# Designing a minibinder for a FLYWCH-type domain protein

The target is a FLYWCH-type domain-containing protein from Rotaria magnacalcarata.

Target sequence: MSISPDSTFDANENLSSIKSNKGQPLLVMNEQLYKCNKKTARKKYWICIVSGCSMVVHIDENDVYLYRGKWDHHHESNADVIQTTHLRQQMKERVLNELTPIGIIYEEEMAKAPLSTASVALFPTNQEIHQTFVKARRKILPILP

Starting binder: MTLREYFEVLDRNAEHIAAFIKLRAYARDRGNRRLARRYRDKAKELLRFSSRTQRRIFELLSQ

Co-folded model of the target and the binder:
Amino acid sequence: MSISPDSTFDANENLSSIKSNKGQPLLVMNEQLYKCNKKTARKKYWICIVSGCSMVVHIDENDVYLYRGKWDHHHESNADVIQTTHLRQQMKERVLNELTPIGIIYEEEMAKAPLSTASVALFPTNQEIHQTFVKARRKILPILP
Amino acid sequence: MTLREYFEVLDRNAEHIAAFIKLRAYARDRGNRRLARRYRDKAKELLRFSSRTQRRIFELLSQ
Repeated sequence: MSISPDSTFDANENLSSIKSNKGQPLLVMNEQLYKCNKKTARKKYWICIVSGCSMVVHIDENDVYLYRGKWDHHHESNADVIQTTHLRQQMKERVLNELTPIGIIYEEEMAKAPLSTASVALFPTNQEIHQTFVKARRKILPILP
Repeated sequence: MTLREYFEVLDRNAEHIAAFIKLRAYARDRGNRRLARRYRDKAKELLRFSSRTQRRIFELLSQ
């Protein structure tokens, strides 16, 4: 089902940020993901993460939405990527700030996140993501002799 | 988690499992064995998750 354009969206109300798998900030707006391309003293330029997409969002120095560029997206929304990236970030934050076993964190966060089927298909299994989180935890808790 | 939230997990898991079973059959019929295996493995993981969730519901009802 394609999403029709809808003027009821308030871009400032739909702005949020998440962290990529590598820890870089991503801007979320209207089910699309953007990465920071350029900063000036007065604004930040956020470009769509999809290769070949020319959509740009302009954000002022106070992180308030200004306007979008003149180009439009020519691809489907990133809703599933946004869902899965956000969930991975929430899991990682708990992994880094708690002693709770990684498997328990995974299941609790999966239970709280009502993912679409496409998102569930995309998201790694508990087994697949386990070593990533073990390595993340190891980086903040160095081994002492 | 509340009892209601656990039942919502079971309902969502059942919907995903049903979808993955159909998607596996479709992928297998088109010769995409890797994708069919992926959907099978996802369905199996969700079944295990549902089994653990059912145990937690039982524990709450036994309090």

The site spans target residues 106 to 128, where helical stretches alternate with loops. It offers nonpolar side chains such as Met110, Ala111 and Val120, the acids Glu107 and Glu128, and accessible backbone groups. The binder has 63 residues, so every residue numbered above 100 belongs to the target.

The binder's first helix meets the stretch from Ala111 to Ala121, while its second reaches from Glu107 to Glu128. Each mutant is made from the parent sequence, meaning the best design so far, and compared with it. All structures and binding outcomes here come from computation rather than experiment.

## 1. Glu45Asn, Arg48His

Q: How do Glu45Asn and Arg48His change binding?

A: They are predicted to boost it. On helix 2, Asn45 keeps glutamate's contacts with Thr125 and the Asn126 backbone and adds a hydrogen bond to Tyr106, although Lys42 loses its bond to the Val120 backbone. Neither residue at position 48 makes steady contact, so Asn45 is the likelier contributor, but it is not tested alone. This mutant becomes the parent sequence.

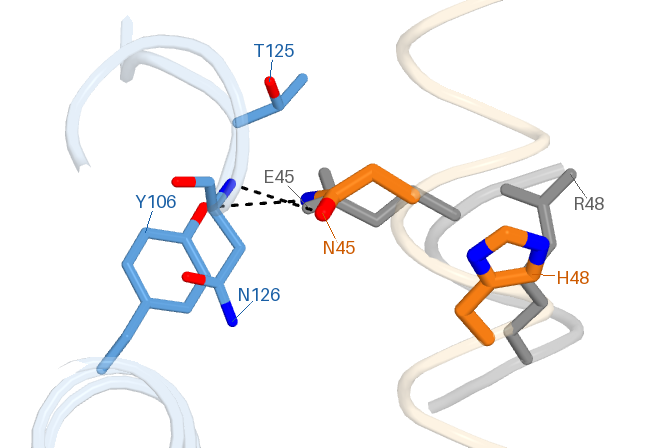
Glu45Asn and Arg48His, with old side chains in gray, new ones in orange, and target Tyr106, Thr125 and Asn126 in blue. Here and below, any dashes link polar atoms that lie close in one sampled model; the discussion ignores those that don't recur across predictions.

## 2. Met1Gln, Asp41Glu, Phe49Tyr, Arg56Val

Q: Are these four replacements likely to reinforce the interaction?

A: No, it is predicted to be badly undermined. In the parent, Met1 rests on Ala111, Asp41 grazes Thr125, Phe49 lies against Glu107 and Met110, and Arg56 forms a salt bridge with Glu107. The mutant cannot be placed reliably, leaving the cause unresolved.

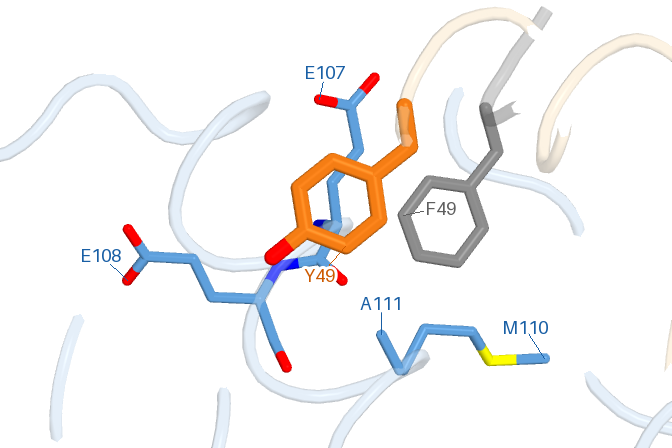
Phe49Tyr beside target Glu107, Met110 and Ala111.

## 3. Ala19Ser, Phe20Tyr, Arg38Leu, Arg56Phe

Q: True or false: this mutant binds less well than the parent sequence.

A: True, far less well in the model, with no dependable bound structure. Hydroxyls arrive where Ala19 skims Thr117 and Phe20 covers Thr117, Val120 and Ala121. Nonpolar side chains replace the arginines that bond to the Ala121 backbone and Glu107. Any of these changes could contribute.

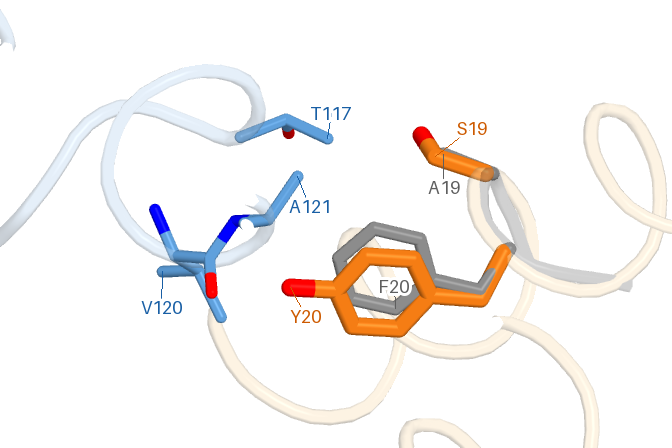
Phe20Tyr and Ala19Ser, overlaid on the parent's pose, with target Thr117, Val120 and Ala121.

## 4. His16Thr, Lys42Ile, Phe49Arg, Arg56Tyr

Q: What outcome would you anticipate from these replacements?

A: A steep predicted decline, without a trustworthy docking position. The parent's His16 hydrogen-bonds to Thr117 and the Leu115 backbone. Its Lys42 bonds to the Ala121 and Phe123 backbones and pairs with Glu128, which isoleucine's side chain cannot do. With Phe49 and Arg56 also gone, no single replacement can be blamed.

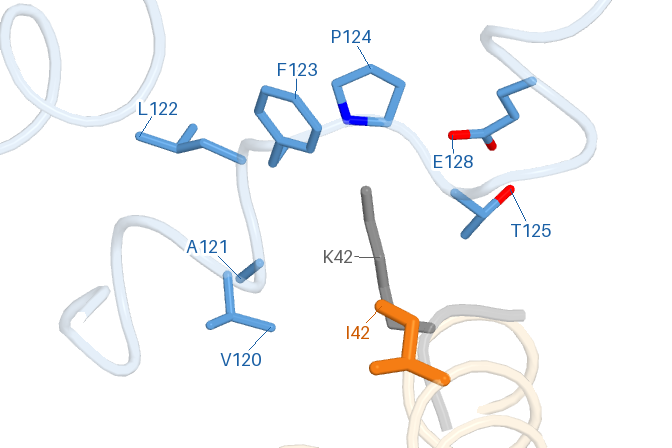
Lys42Ile near target Ala121, Phe123 and Glu128.

## 5. Arg38Tyr, Leu46Tyr, Arg52Ile, Arg56Glu

Q: Briefly, what does this set do to binding?

A: It severely erodes predicted binding, and no convincing complex emerges. Arg52 and Arg56 both pair with Glu107 in the parent, so removing them and adding an acid may cause repulsion. The bulky tyrosines, at positions near Ala121 and Val120, may also fit poorly.

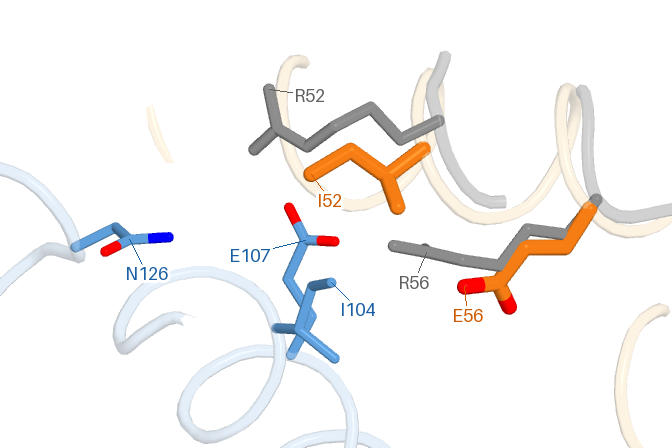
Arg52Ile and Arg56Glu, overlaid on the parent's pose, with target Ile104, Glu107 and Asn126.

## 6. Arg52Lys

Q: Is Arg52Lys likely to strengthen the interaction?

A: No, it is predicted to weaken it. Lysine keeps both the packing and the salt bridge with Glu107, so the contacts do not explain the loss.

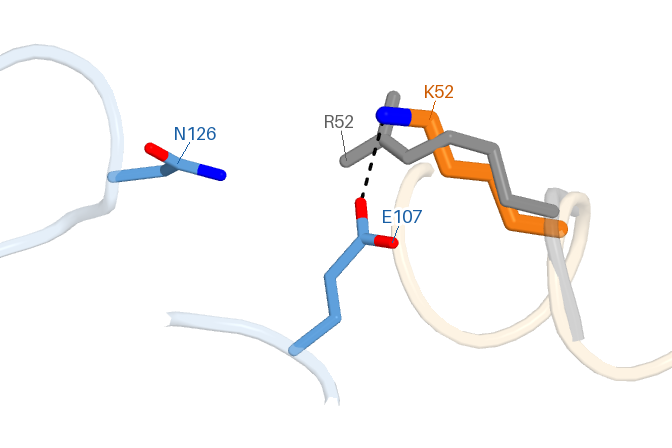
Arg52Lys with target Glu107 and Asn126.

## 7. Val9Ala

Q: True or false: with Val9Ala, the binder no longer binds as well.

A: True, and the computed loss is large. Alanine still touches Ala111 from helix 1, and Leu46 settles against Val120, but Asn45 loses its bonds to Tyr106 and Asn126. Valine's bulk may help seat the whole binder.

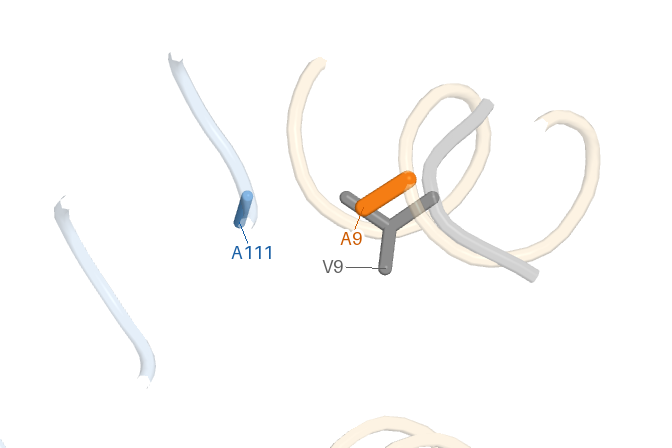
Val9Ala opposite target Ala111.

## 8. Arg52Val, Arg56Lys

Q: If you tried this pair, what would you expect?

A: A decline in modelled binding. Val52 still contacts Glu107, while Lys56 only brushes Glu108. Both salt bridges to Glu107 disappear, which plausibly outweighs new packing between Leu46 and Val120.

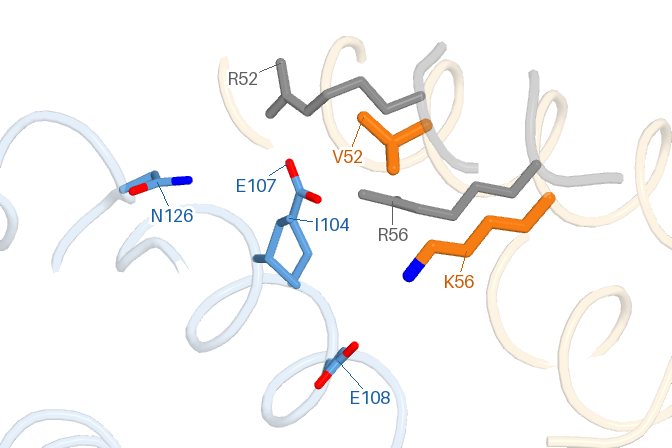
Arg52Val and Arg56Lys near target Glu107 and Glu108.

## 9. Arg12Lys, Lys42Gln, Leu46Lys, Arg52Met

Q: How do these four replacements affect binding?

A: They are predicted to erode it sharply. Lys12 and Gln42 still bond to target backbone, but the Pro114 packing and Glu128 salt bridge are lost. Lys46 and Met52 make only glancing contact. Elsewhere, His16 loses both hydrogen bonds and Asp41 sits near the like-charged Glu128. Together, these costs probably exceed the gains at Arg38 and Tyr39, which pick up contacts with Phe123 and Ala121.

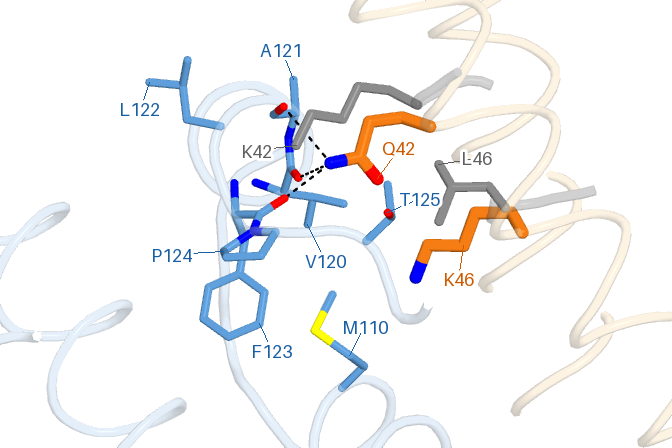
Lys42Gln and Leu46Lys with target Met110, Val120, Ala121 and Phe123.

## 10. Arg52Tyr

Q: Is the interaction likely to be reinforced by Arg52Tyr?

A: No, it is predicted to stay about the same. Tyrosine lies against Glu107, but both salt bridges to that residue go, as does Arg12's bond to Ala111. New Val120 contacts from Lys42 and Leu46 may compensate. The parent sequence is retained.

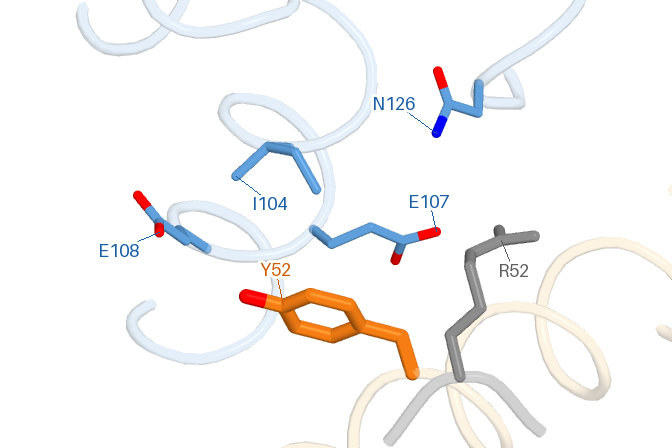
Arg52Tyr beside target Ile104, Glu107 and Glu108.

## 11. Val9Pro

Q: True or false: Val9Pro leaves the binder weaker than its parent.

A: True, much weaker by prediction, with no reliable placement. Valine sits against Ala111 from within helix 1. Proline lacks the backbone hydrogen that a helix uses for bonding and may distort this segment.

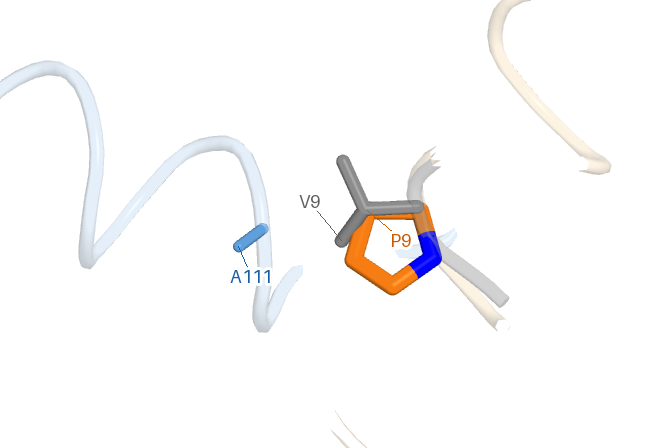
Val9Pro with target Ala111.

## 12. His16Tyr, Leu46Asn

Q: What would you anticipate from this pair?

A: A large computed decline, and the bound arrangement becomes uncertain. Tyrosine may not fit histidine's place among Leu115, Ser116, Thr117 and Val120, while asparagine puts a polar group where leucine lightly meets Val120. This mutant cannot separate the two effects.

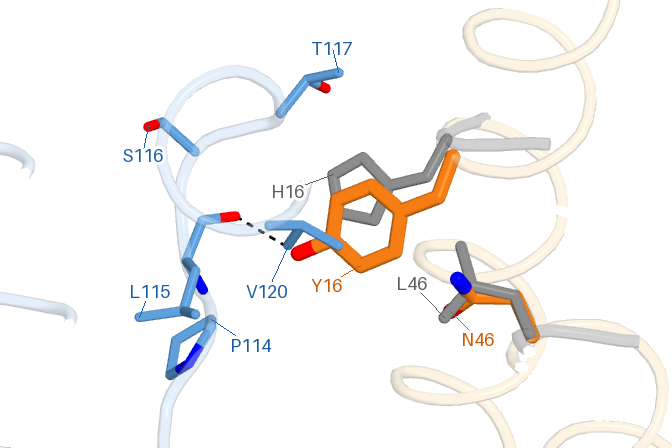
His16Tyr and Leu46Asn near target Leu115, Thr117 and Val120.

## 13. Asn45Tyr, Arg56Tyr

Q: In short, how do two new tyrosines change binding?

A: They greatly erode it in the model. Tyr45 presses against Tyr106 and Thr125 but lacks asparagine's two hydrogen bonds. Tyr56 trades the Glu107 salt bridge for a hydrogen bond. The lost polar interactions are a plausible cause.

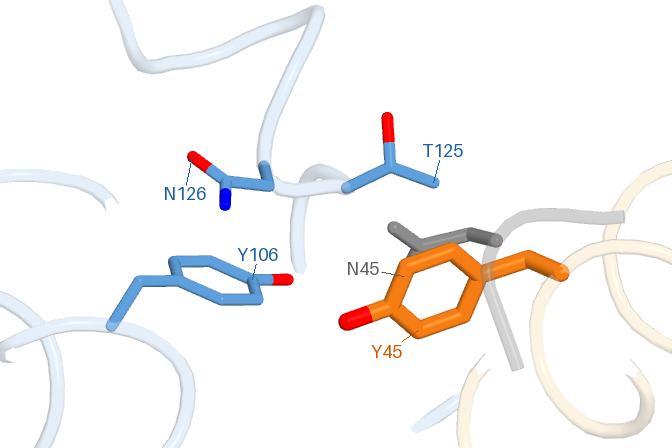
Asn45Tyr with target Tyr106, Thr125 and Asn126.

## 14. Asn13Phe, Leu47Glu, Phe49Tyr, Arg52Val

Q: Is this combination likely to reinforce the interaction?

A: Yes, it is predicted to. Tyr49 gives up Met110, keeps Glu107, and gains contact with Tyr106 and a hydrogen bond to Asn126. Val52 touches Glu107 without a salt bridge, Phe13 grazes Met110 and Ala111, and Glu47 has no steady partner. Met1 also gains Lys112, and Leu46 gains Val120. Broader packing may explain the result, though no replacement is isolated. All four pass into the new parent sequence.

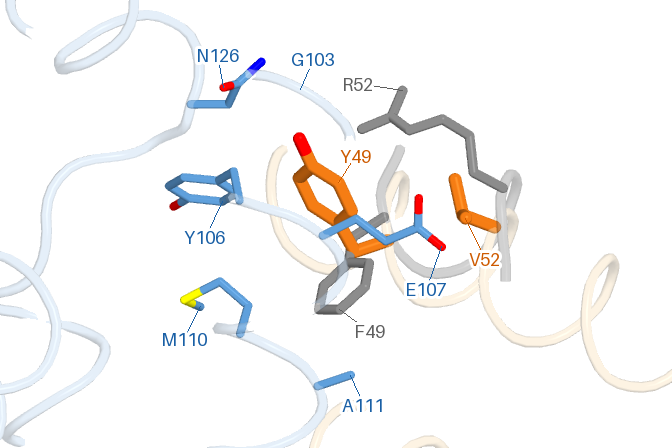
Phe49Tyr and Arg52Val with target Tyr106, Glu107, Met110 and Asn126.

## 15. His16Tyr

Q: True or false: with His16Tyr alone, binding falls short of the new parent's.

A: True, it is computed to fall far short. Tyrosine keeps the Leu115 backbone bond and packing with Thr117 and Val120, but loses the Thr117 hydrogen bond and Ser116 contact. Histidine's smaller ring, with two nitrogens, appears better matched to this spot.

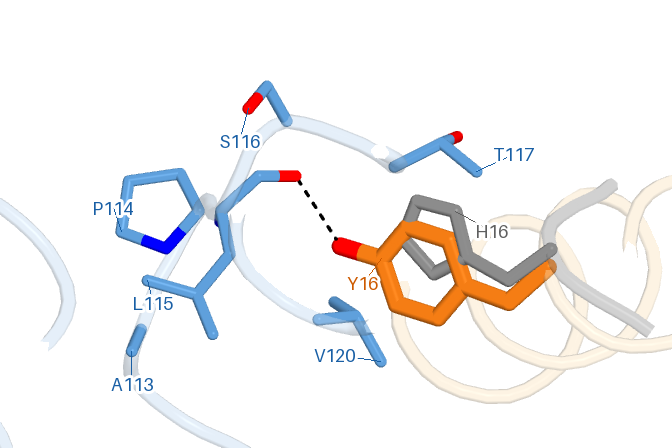
His16Tyr beside target Leu115, Ser116, Thr117 and Val120.

## 16. Arg38Phe, Asp41Ala, Lys42Leu, Tyr49Gln

Q: If you tried these helix 2 replacements, what would follow?

A: A major predicted decline, with no credible bound model. Arg38 and Asp41 make only light contact in the parent. Suspicion therefore falls on losing Lys42's backbone bonds and salt bridge, or Tyr49's ring packing, though neither is tested separately here.

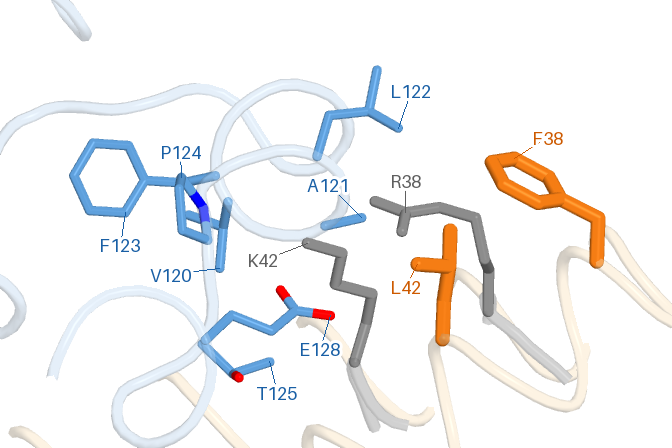
Lys42Leu and Arg38Phe near target Ala121, Phe123 and Glu128.

## 17. Tyr49Leu

Q: How does Tyr49Leu change binding?

A: It boosts predicted binding. Leucine keeps Tyr106 and Glu107, gives up Asn126 and restores contact with Met110. His48 gains a hydrogen bond to Glu107, while Lys42 and Arg56 lose their salt bridges. A better nonpolar fit may outweigh those losses. The replacement is kept.

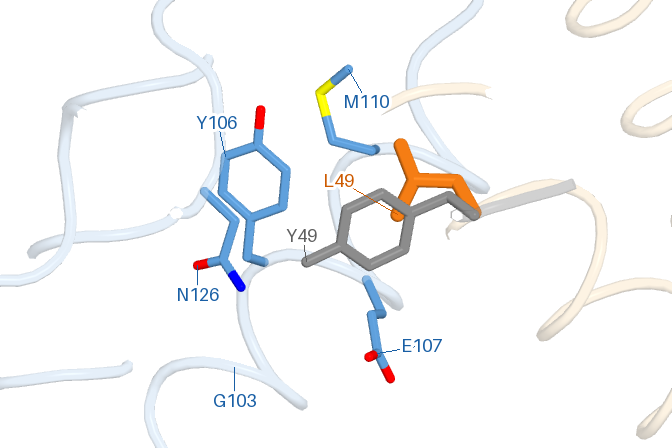
Tyr49Leu with target Tyr106, Glu107, Met110 and Asn126.

## What this target wants

Mutant 17 is the best design, with predicted binding far better than the start. It carries Asn13Phe, Glu45Asn, Leu47Glu, Arg48His, Phe49Leu and Arg52Val.

Final binder: MTLREYFEVLDRFAEHIAAFIKLRAYARDRGNRRLARRYRDKAKNLEHLSSVTQRRIFELLSQ

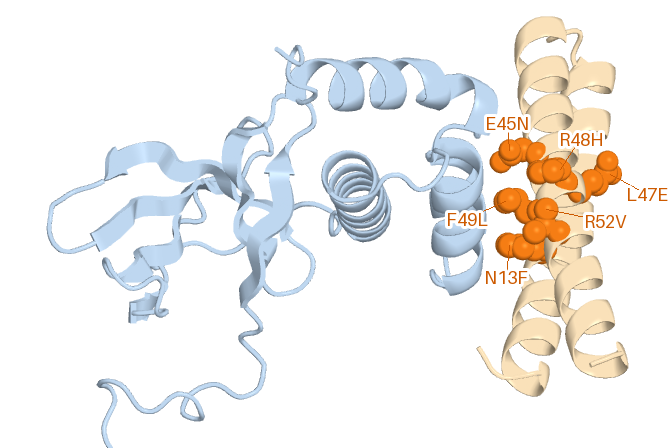
The final complex, with the target pale blue, the binder pale orange, and side chains that differ from the start as orange spheres.

On helix 1, the predictions favor valine at position 9 against Ala111 and histidine at 16 bonding to Leu115 and Thr117. Arg12 and Phe20 add a backbone bond and packing, though neither is varied alone.

On helix 2, they favor leucine over tyrosine at 49, against Tyr106, Glu107 and Met110. Evidence from combined replacements also points to a small amide at 45, bonding to Tyr106 and Asn126, and lysine at 42, reaching the Ala121 and Phe123 backbones. Salt bridges appear dispensable, since the final design meets Glu107 through His48, Leu49 and Val52 without one.

The predictions argue most clearly against alanine or proline at 9, tyrosine at 16 and, less strongly, lysine at 52. Every mutant that replaces Lys42 or Arg56 also fares worse, always alongside other changes, so both positions warrant caution.